# Mutating a nanobody against a ubiquitin-like domain

A phenylalanine on a beta strand, with two tyrosines nearby, marks the site examined here on a ubiquitin-like domain-containing protein from Prymnesiales. The target's sequence was: MSGEDAAAPSDYLRVKRKRTTIFLYAELASDTVHDLRAKVNLITKVPTTDIRFFIDIAGEIALDEHKTLADQKIESDAILYMIYKKEGLEEWEEIDLDSKGAVEGEPQIG

The starting binder was a 114-residue nanobody: QVQLVESGGGLVQAGGSLRLSCAASGSTLSDYATGWYRQAPGKQRELVAAIDNNGNLIYADSVKGRFTLSRDNAKNTVYLQMNSLKPEDTAVYYCNVDLSPDYWGQGTQVTVSS

The two are predicted to dock like this:
């Protein structure tokens, strides 16, 4: 049997939200942001319309919806920052990777 | 602060087994994604195995079926059971707690001789 297309190692992304990280397998040359949302939905049950990804921790550079991951230079082991739409609101979370369930009125880490 | 202590590395013949341990203090490992990376001389560090907050496991293709990652929450320790070792598994193995910024152990050398 010919092995012309011997399988390459699987690519994956580190999708970070608050204190959690999801390791997502991805086909970088063909997957888009829509595909990533679907994968997160399968794991978390969060609706795809409530999921947003950014390349940067400041939340300023969103993934291009119309490009594959590879076309926008996303490589294996890349970190993506993910936020959800707040439950019942048209408002999104802010990126906060060190959230420990802090509640309003408790001391904040500066 | 988070501190990670790796152990269990060593010299082993091809086909042999080793069990790596990563014990943590200053953090509860089950609250974070944790796992093992490795780096061979002249190569980039690569993921070997990881477990996320929900218990989902991921393995590098090169180790699937031979390596098993497990977590003992009572001991706050992550293990990597490495079976059917090959010379190409030779590397420094690092424990990682996937925070921002990431926390890494000092590494433990695994050498597989033929």
């Amino acid at each position: 049997m010919s092995g012309e297309d011997a399988a390459a190692p699987s690519d994956y992304l580190r999708v970070k939200r608050k204190r959690t990280t999801i390791f997502l397998y991805a086909e970088l040359a063909s997957d888009t942001v829509h595909d990533l949302r679907a994968k997160v939905n399968l794991i978390t049950k969060v609706p795809t319309t409530d999921i947003r990804f950014f390349i940067d921790i400041a939340g300023e550079i969103a993934l291009d919806e119309h490009k594959t991951l590879a076309d926008q230079k996303i490589e294996s082991d890349a970190i993506l920052y993910m936020i959800y739409k707040k439950e019942g609101l048209e408002e999104w979370e802010e990126i906060d990777l060190d959230s420990k369930g802090a509640v309003e009125g408790e001391p904040q880490i500066g | 602060q988070v501190q990670l202590v790796e152990s269990g590395g060593g010299l082993v013949q091809a086909g042999g087994s080793l069990r790596l341990s990563c014990a943590a203090s200053g953090s509860t490992l089950s609250d974070y994604a944790t796992g093992w990376y490795r780096q061979a001389p002249g190569k980039q560090r690569e993921l070997v195995a990881a477990i996320d907050n929900n218990g989902n496991l991921i393995y590098a293709d090169s180790v699937k079926g031979r390596f098993t990652l497990s977590r003992d929450n009572a001991k706050n320790t992550v293990y990597l059971q490495m079976n059917s070792l090959k010379p190409e598994d030779t590397a420094v193995y690092y424990c990682n707690v996937d925070l921002s910024p990431d926390y890494w152990g000092q590494g433990t050398q695994v050498t597989v001789s033929s």

That phenylalanine is target F23. Numbering runs sequentially along each chain, without an antibody scheme, and all mutations were in the binder. Every structure and every mutation's effect came from prediction, with nothing measured. Each step built on the best design so far, initially the starting nanobody, which could not be placed confidently on the target.

## Step 1: I58->Y/D98->Y

I58->Y/D98->Y scored below the starting design. With tyrosines added to CDR2 and CDR3, the binder's placement stayed uncertain, so no contacts could explain the drop.

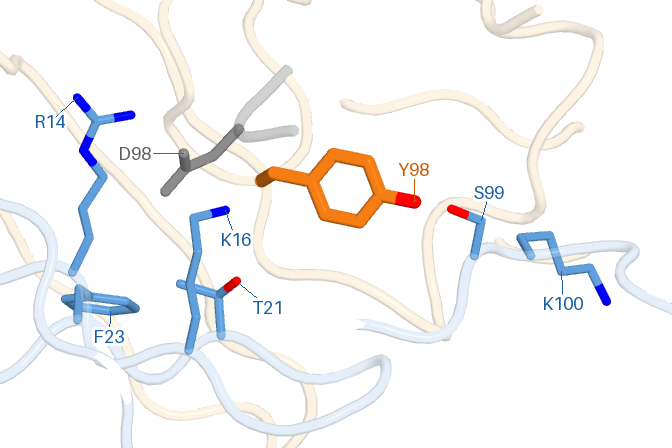
D98->Y near target R14, K16, T21 and F23, with the old side chain gray, the new one orange and target residues blue. Only one of the repeated predictions is pictured each time, with dashes for its possible hydrogen bonds; the text goes by what most predictions agree on, which may be fewer bonds.

## Step 2: Y32->F/D52->F

The predicted effect of Y32->F/D52->F was negative. Removing a hydroxyl from CDR1 and trading a CDR2 charge for a ring again gave no reliable interface to interpret.

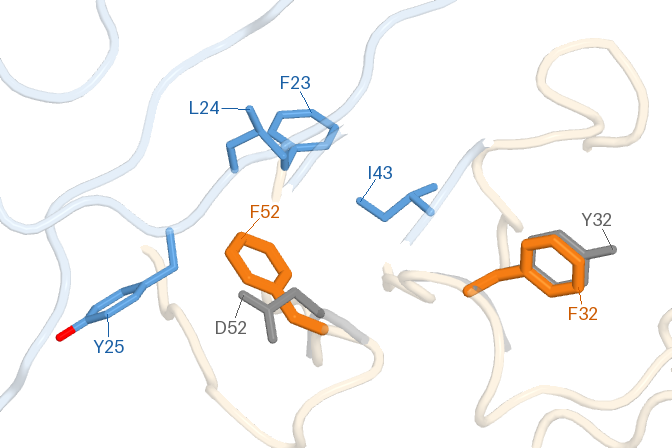
Y32->F/D52->F near target F23, L24, Y25 and I43, with the old binder laid onto the new pose.

## Step 3: I58->M/D98->N

I58->M/D98->N came out ahead in the prediction and became the best design so far. A defined interface appeared. In CDR2, binder M58 lay against target Y12, F23 and Y25. In CDR3, binder N98 hydrogen-bonded to target R14 and rested on target T21 and F23.

Flexible methionine can mould itself to aromatic rings, and a neutral amide is easier to bury than a carboxylate. Either mutation, or both, may have helped.

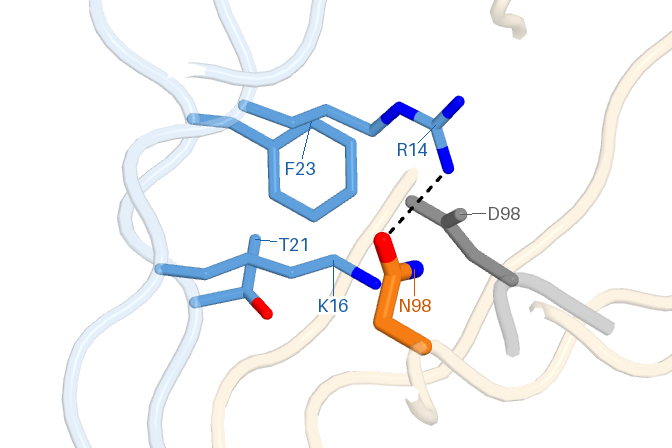
D98->N beside target R14, K16, T21 and F23.

## Step 4: T28->I/M58->I/N98->D

T28->I/M58->I/N98->D scored far below the step 3 design, and the binder lost its defined position. Binder T28 had made no lasting contact, so the likelier cause was undoing the two mutations that had engaged the target around F23.

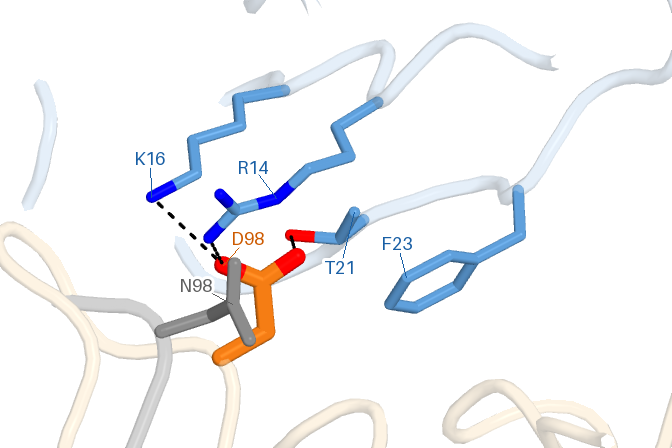
N98->D beside target R14, K16, T21 and F23.

## Step 5: D52->G/N98->Q/D102->E

D52->G/N98->Q/D102->E had a positive predicted effect and was carried forward. In a shifted pose, binder Q98 kept the asparagine's contacts and added hydrogen bonds to target K16, including one through backbone, while binder L99 lost its own backbone bond to that lysine. Binder D102 had formed salt bridges with target R14 and K16, whereas E102 paired only with the arginine. Binder position 52 grazed target T21 before and after.

Glutamine's longer reach plausibly helped it span both basic residues, though its contribution was not isolated.

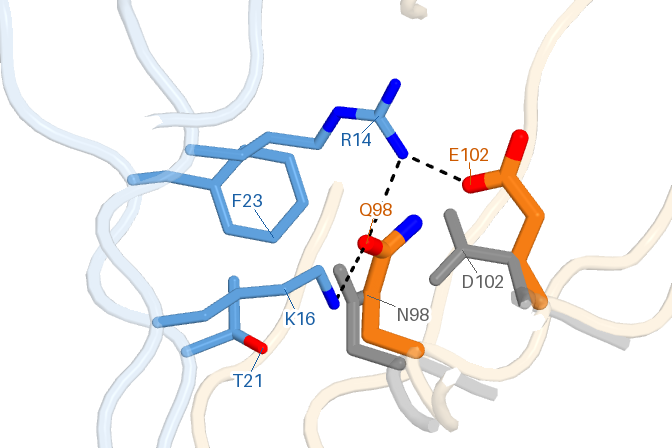
N98->Q/D102->E with target R14, K16, T21 and F23.

## Step 6: Y32->R/L99->Q

Y32->R/L99->Q scored about level with the step 5 design and was not kept. Binder Y32 had leaned on target R19. Arginine did too, gaining a salt bridge with target D98 but bringing two positive charges together, effects that may have cancelled. Binder position 99 still only brushed target K16, and as the pose moved, binder Q98 lost its backbone bond to that lysine.

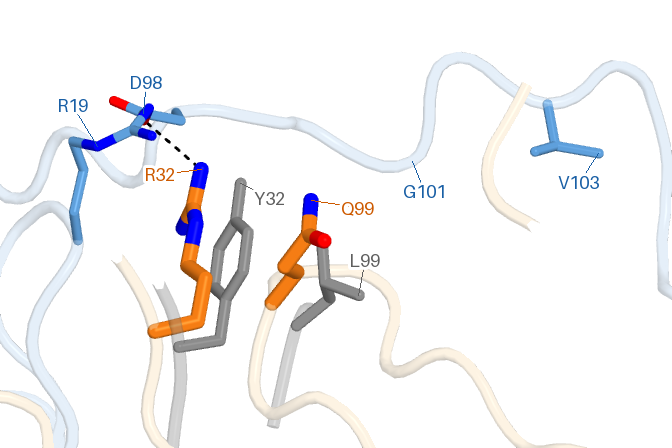
Y32->R/L99->Q with target R19, D98, G101 and V103.

## Step 7: S100->E/P101->I

S100->E/P101->I came out behind in the prediction. Binder S100 had sat against target L97, whereas glutamate merely skimmed target S99. Neither residue at binder position 101 held a steady contact. The pose shifted and binder Q98 again lost its backbone bond to target K16, perhaps because serine and proline had helped shape CDR3.

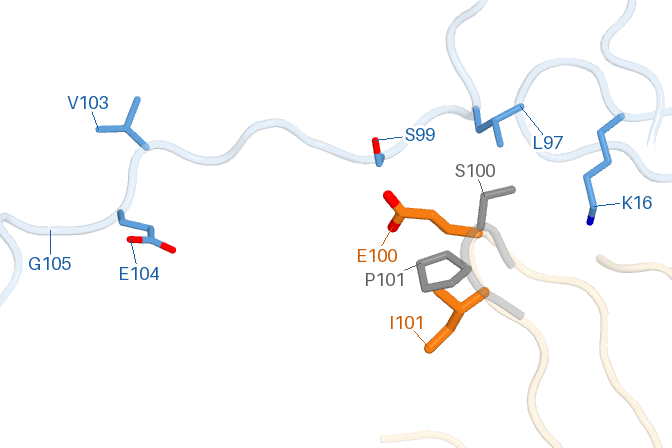
S100->E/P101->I near target K16, L97, S99 and V103.

## Step 8: A33->F/G52->T

The predicted effect of A33->F/G52->T was strongly negative, and no dependable complex emerged. Binder A33 had fitted against target T21 and F23, with binder G52 just reaching the threonine. Larger side chains, particularly a ring in place of a methyl group, probably crowded this close approach.

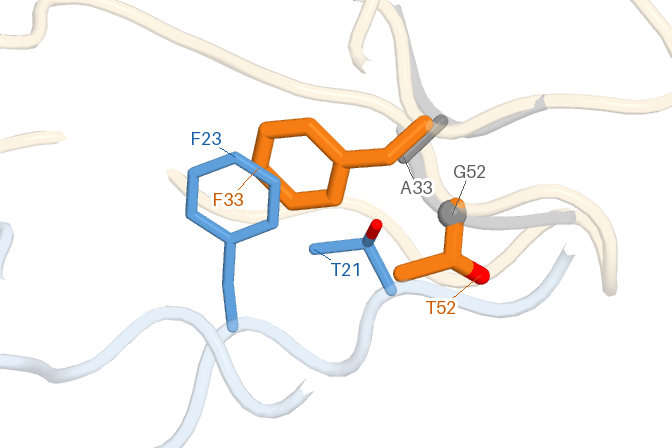
A33->F/G52->T beside target T21 and F23, with the variant laid onto the earlier design's pose.

## Step 9: D31->I/N54->D/L99->A

D31->I/N54->D/L99->A scored above the step 5 design and replaced it. Binder position 31 exchanged a salt bridge with target R19 for packing against it, which arginine's hydrocarbon stem allows. Binder N54 had scarcely reached target I43, but D54 settled against target I22 and I43. Binder A99, like the leucine, only grazed target K16.

Binder N53 also gained a backbone-to-backbone hydrogen bond with target T21. Closer seating of CDR2 along that strand may explain the gain, although no single mutation can be credited.

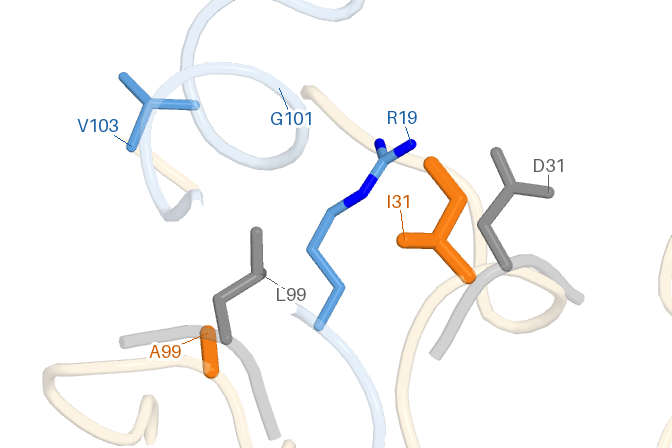
D31->I/L99->A with target R19, G101 and V103.

## Step 10: E102->S/Y103->N

E102->S/Y103->N fell far behind in the prediction, leaving the binder's placement unresolved. Binder E102 had formed a salt bridge with target R14, while binder Y103 had only a faint contact with target V103. Losing the charge pair is a plausible cause, though the tyrosine may also have supported the loop.

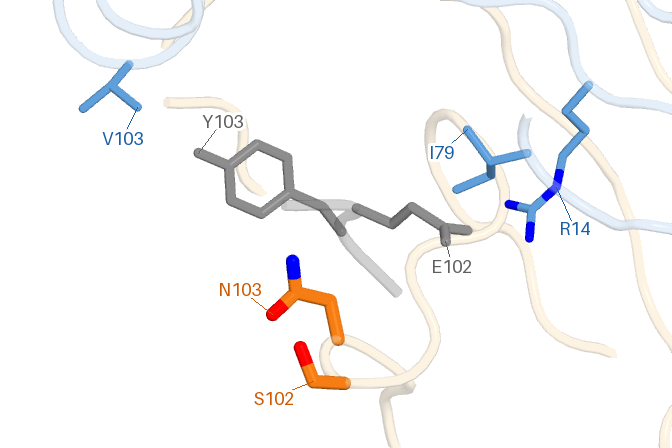
E102->S/Y103->N near target R14, I79 and V103, with the variant laid onto the earlier design's pose.

## Step 11: I31->V/N53->G/D54->I

I31->V/N53->G/D54->I scored below the best design so far. Binder V31 and I54 retained their predecessors' partners, and binder M58 added a contact with target L24. Binder G53 preserved the backbone pairing with target T21, but lacked asparagine's additional hydrogen bond there and its packing against target T20. That missing side chain may have mattered.

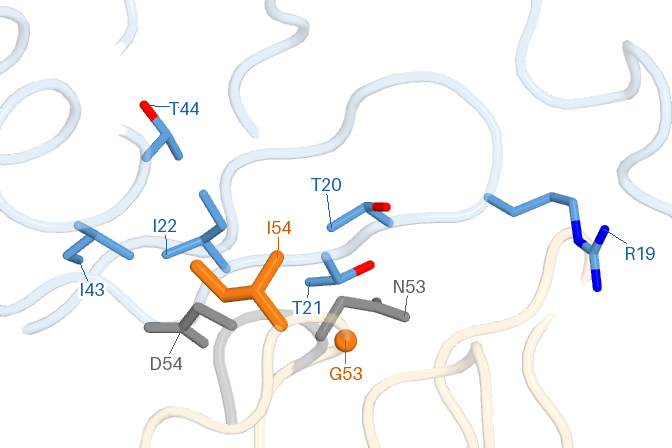
N53->G/D54->I with target T20, T21, I22 and I43.

## Step 12: M58->F/Q98->E

M58->F/Q98->E had a large negative predicted effect. Locally, things looked reasonable: binder F58 met the same aromatic residues as methionine, and binder E98 replaced glutamine's hydrogen bonds with salt bridges to target R14 and K16.

However, the pose shifted. Binder Y37 lost its hydrogen bond to target D77, and binder N53 lost its packing against target T20 and backbone pairing with target T21. A rigid ring or a partly buried charge may have unsettled the wider fit.

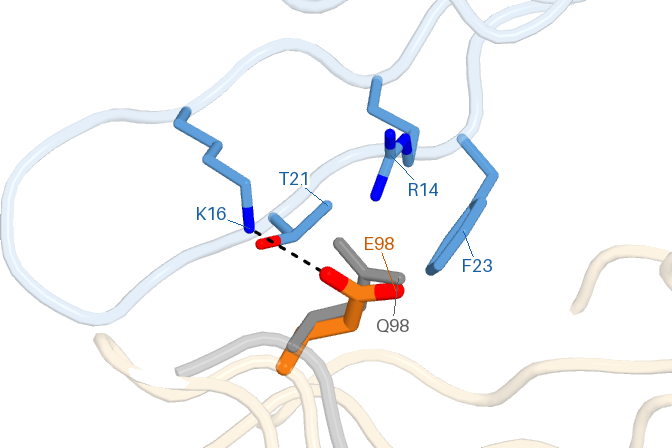
Q98->E beside target R14, K16, T21 and F23.

## Step 13: Y32->W/M58->D

Y32->W/M58->D scored far below the step 9 design and could not be positioned reliably. Aspartate was probably a poor substitute for methionine against target Y12, F23 and Y25, which offered no balancing charge. The bulkier tryptophan, where tyrosine had met target R19, may have added to the cost.

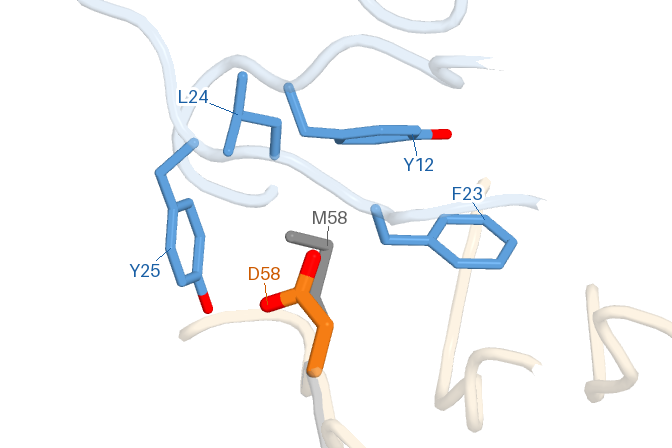
M58->D near target Y12, F23, L24 and Y25, with the variant laid onto the earlier design's pose.

## Step 14: Y32->M/Q98->Y/S100->H

In the prediction, Y32->M/Q98->Y/S100->H came out far behind. Binder M32 let go of target R19. Binder Y98 kept the packing and backbone bond but lost glutamine's other hydrogen bonds to target R14 and K16. Binder H100 added target I57 to serine's contacts.

The pose also moved, separating binder I31, L47 and D54 from target R19, F23 and I22, respectively. These losses apparently outweighed the gains, which included a hydrogen bond from binder N53 to the backbone of target R19.

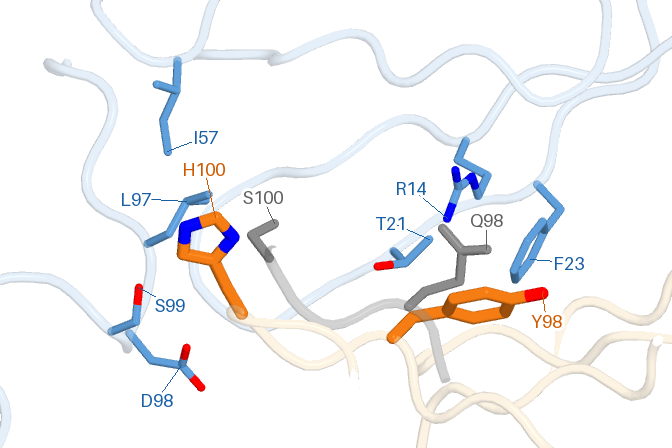
Q98->Y/S100->H with target R14, T21, F23, I57 and L97.

## Step 15: Y32->F/D54->S/Y59->F

For Y32->F/D54->S/Y59->F, the predicted effect was negative. Binder F32 kept target R19 and added target A102, while binder F59 turned a glancing contact with target Y25 into a backbone hydrogen bond. But binder S54 lost target I22 and hardly reached target I43, and binder N53 lost its backbone pairing with target T21. Loosening of this part of CDR2 may have been decisive.

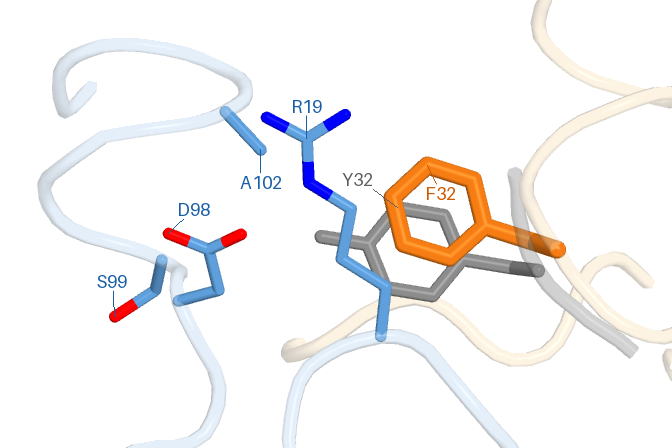
Y32->F beside target R19, D98, S99 and A102.

## Step 16: S27->G/I51->M/N53->Y

S27->G/I51->M/N53->Y scored below the best design so far. Binder position 27 lost its contact with target A102, and position 51 its light touch on target F23. In a shifted pose, binder Y53 lay against target T20 and I22 without asparagine's hydrogen bonds to target T21, and binder D54 left target I22 and I43. The ring may have displaced CDR2 from the strand.

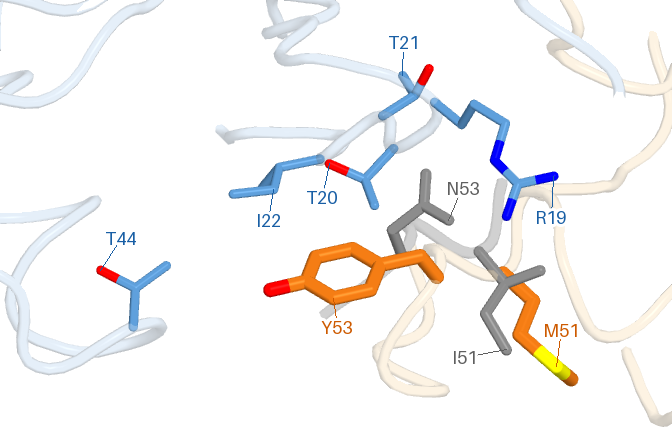
I51->M/N53->Y with target R19, T20, T21 and I22.

## Step 17: T28->I/L57->I

T28->I/L57->I came out ahead of the step 9 design in the prediction and was kept. Neither position held a steady target contact before or after, although binder D61 newly rested against target S10. The effect may have been indirect, as the contacts do not clearly explain it.

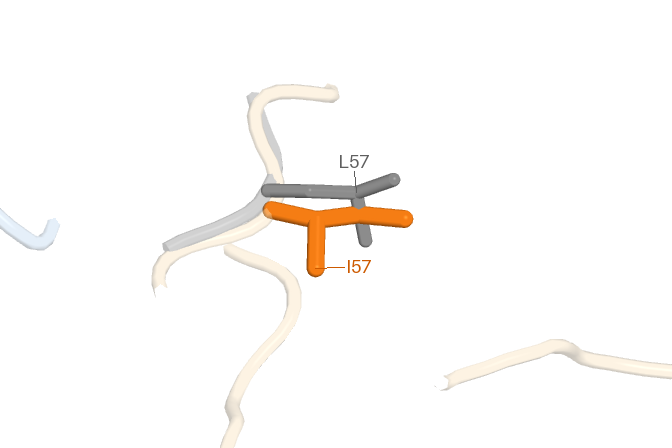
L57->I, with no target residue close enough to be drawn.

## The final design

Step 17 gave the best design overall: QVQLVESGGGLVQAGGSLRLSCAASGSILSIYATGWYRQAPGKQRELVAAIGNDGNIMYADSVKGRFTLSRDNAKNTVYLQMNSLKPEDTAVYYCNVQASPEYWGQGTQVTVSS

It carried T28->I/D31->I/D52->G/N54->D/L57->I/I58->M/D98->Q/L99->A/D102->E, scored far above the start and had a confidently predicted interface.

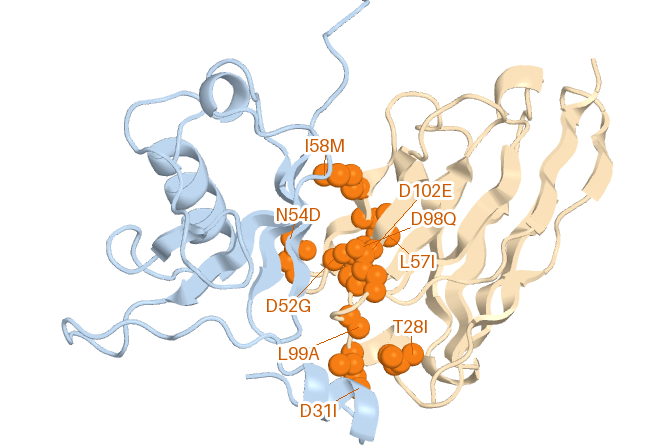
The whole final complex, with the target pale blue, the binder pale orange and side chains that differ from the start as orange spheres.

## What this target wants from a binder

The predictions favored covering target F23 with binder positions 58 and 98, supported by binder L47 and A50. Position 58 did best with flexible, nonpolar methionine against the target's aromatic patch. Position 98 did best with a neutral amide, especially glutamine, which reached both target R14 and K16. An acidic residue at binder position 102 supplied the salt bridge to that arginine.

Around this core, the predictions favored binder N53 hydrogen-bonded to target T21, binder D54 against target I22 and I43, binder Y32 on target R19, and a small binder S100 beside target L97. The binder's framework contributed hydrogen bonds from Y37 to target D77 and from D61 to target S10.

The predictions disfavored designs with a ring or acid at binder position 58 or 98, added bulk at 33 and 52, glycine or tyrosine at 53, or no acid at 102. Because mutations came in groups, these preferences remain inferences. More generally, a new salt bridge or hydrogen bond was often not enough when contacts elsewhere were lost.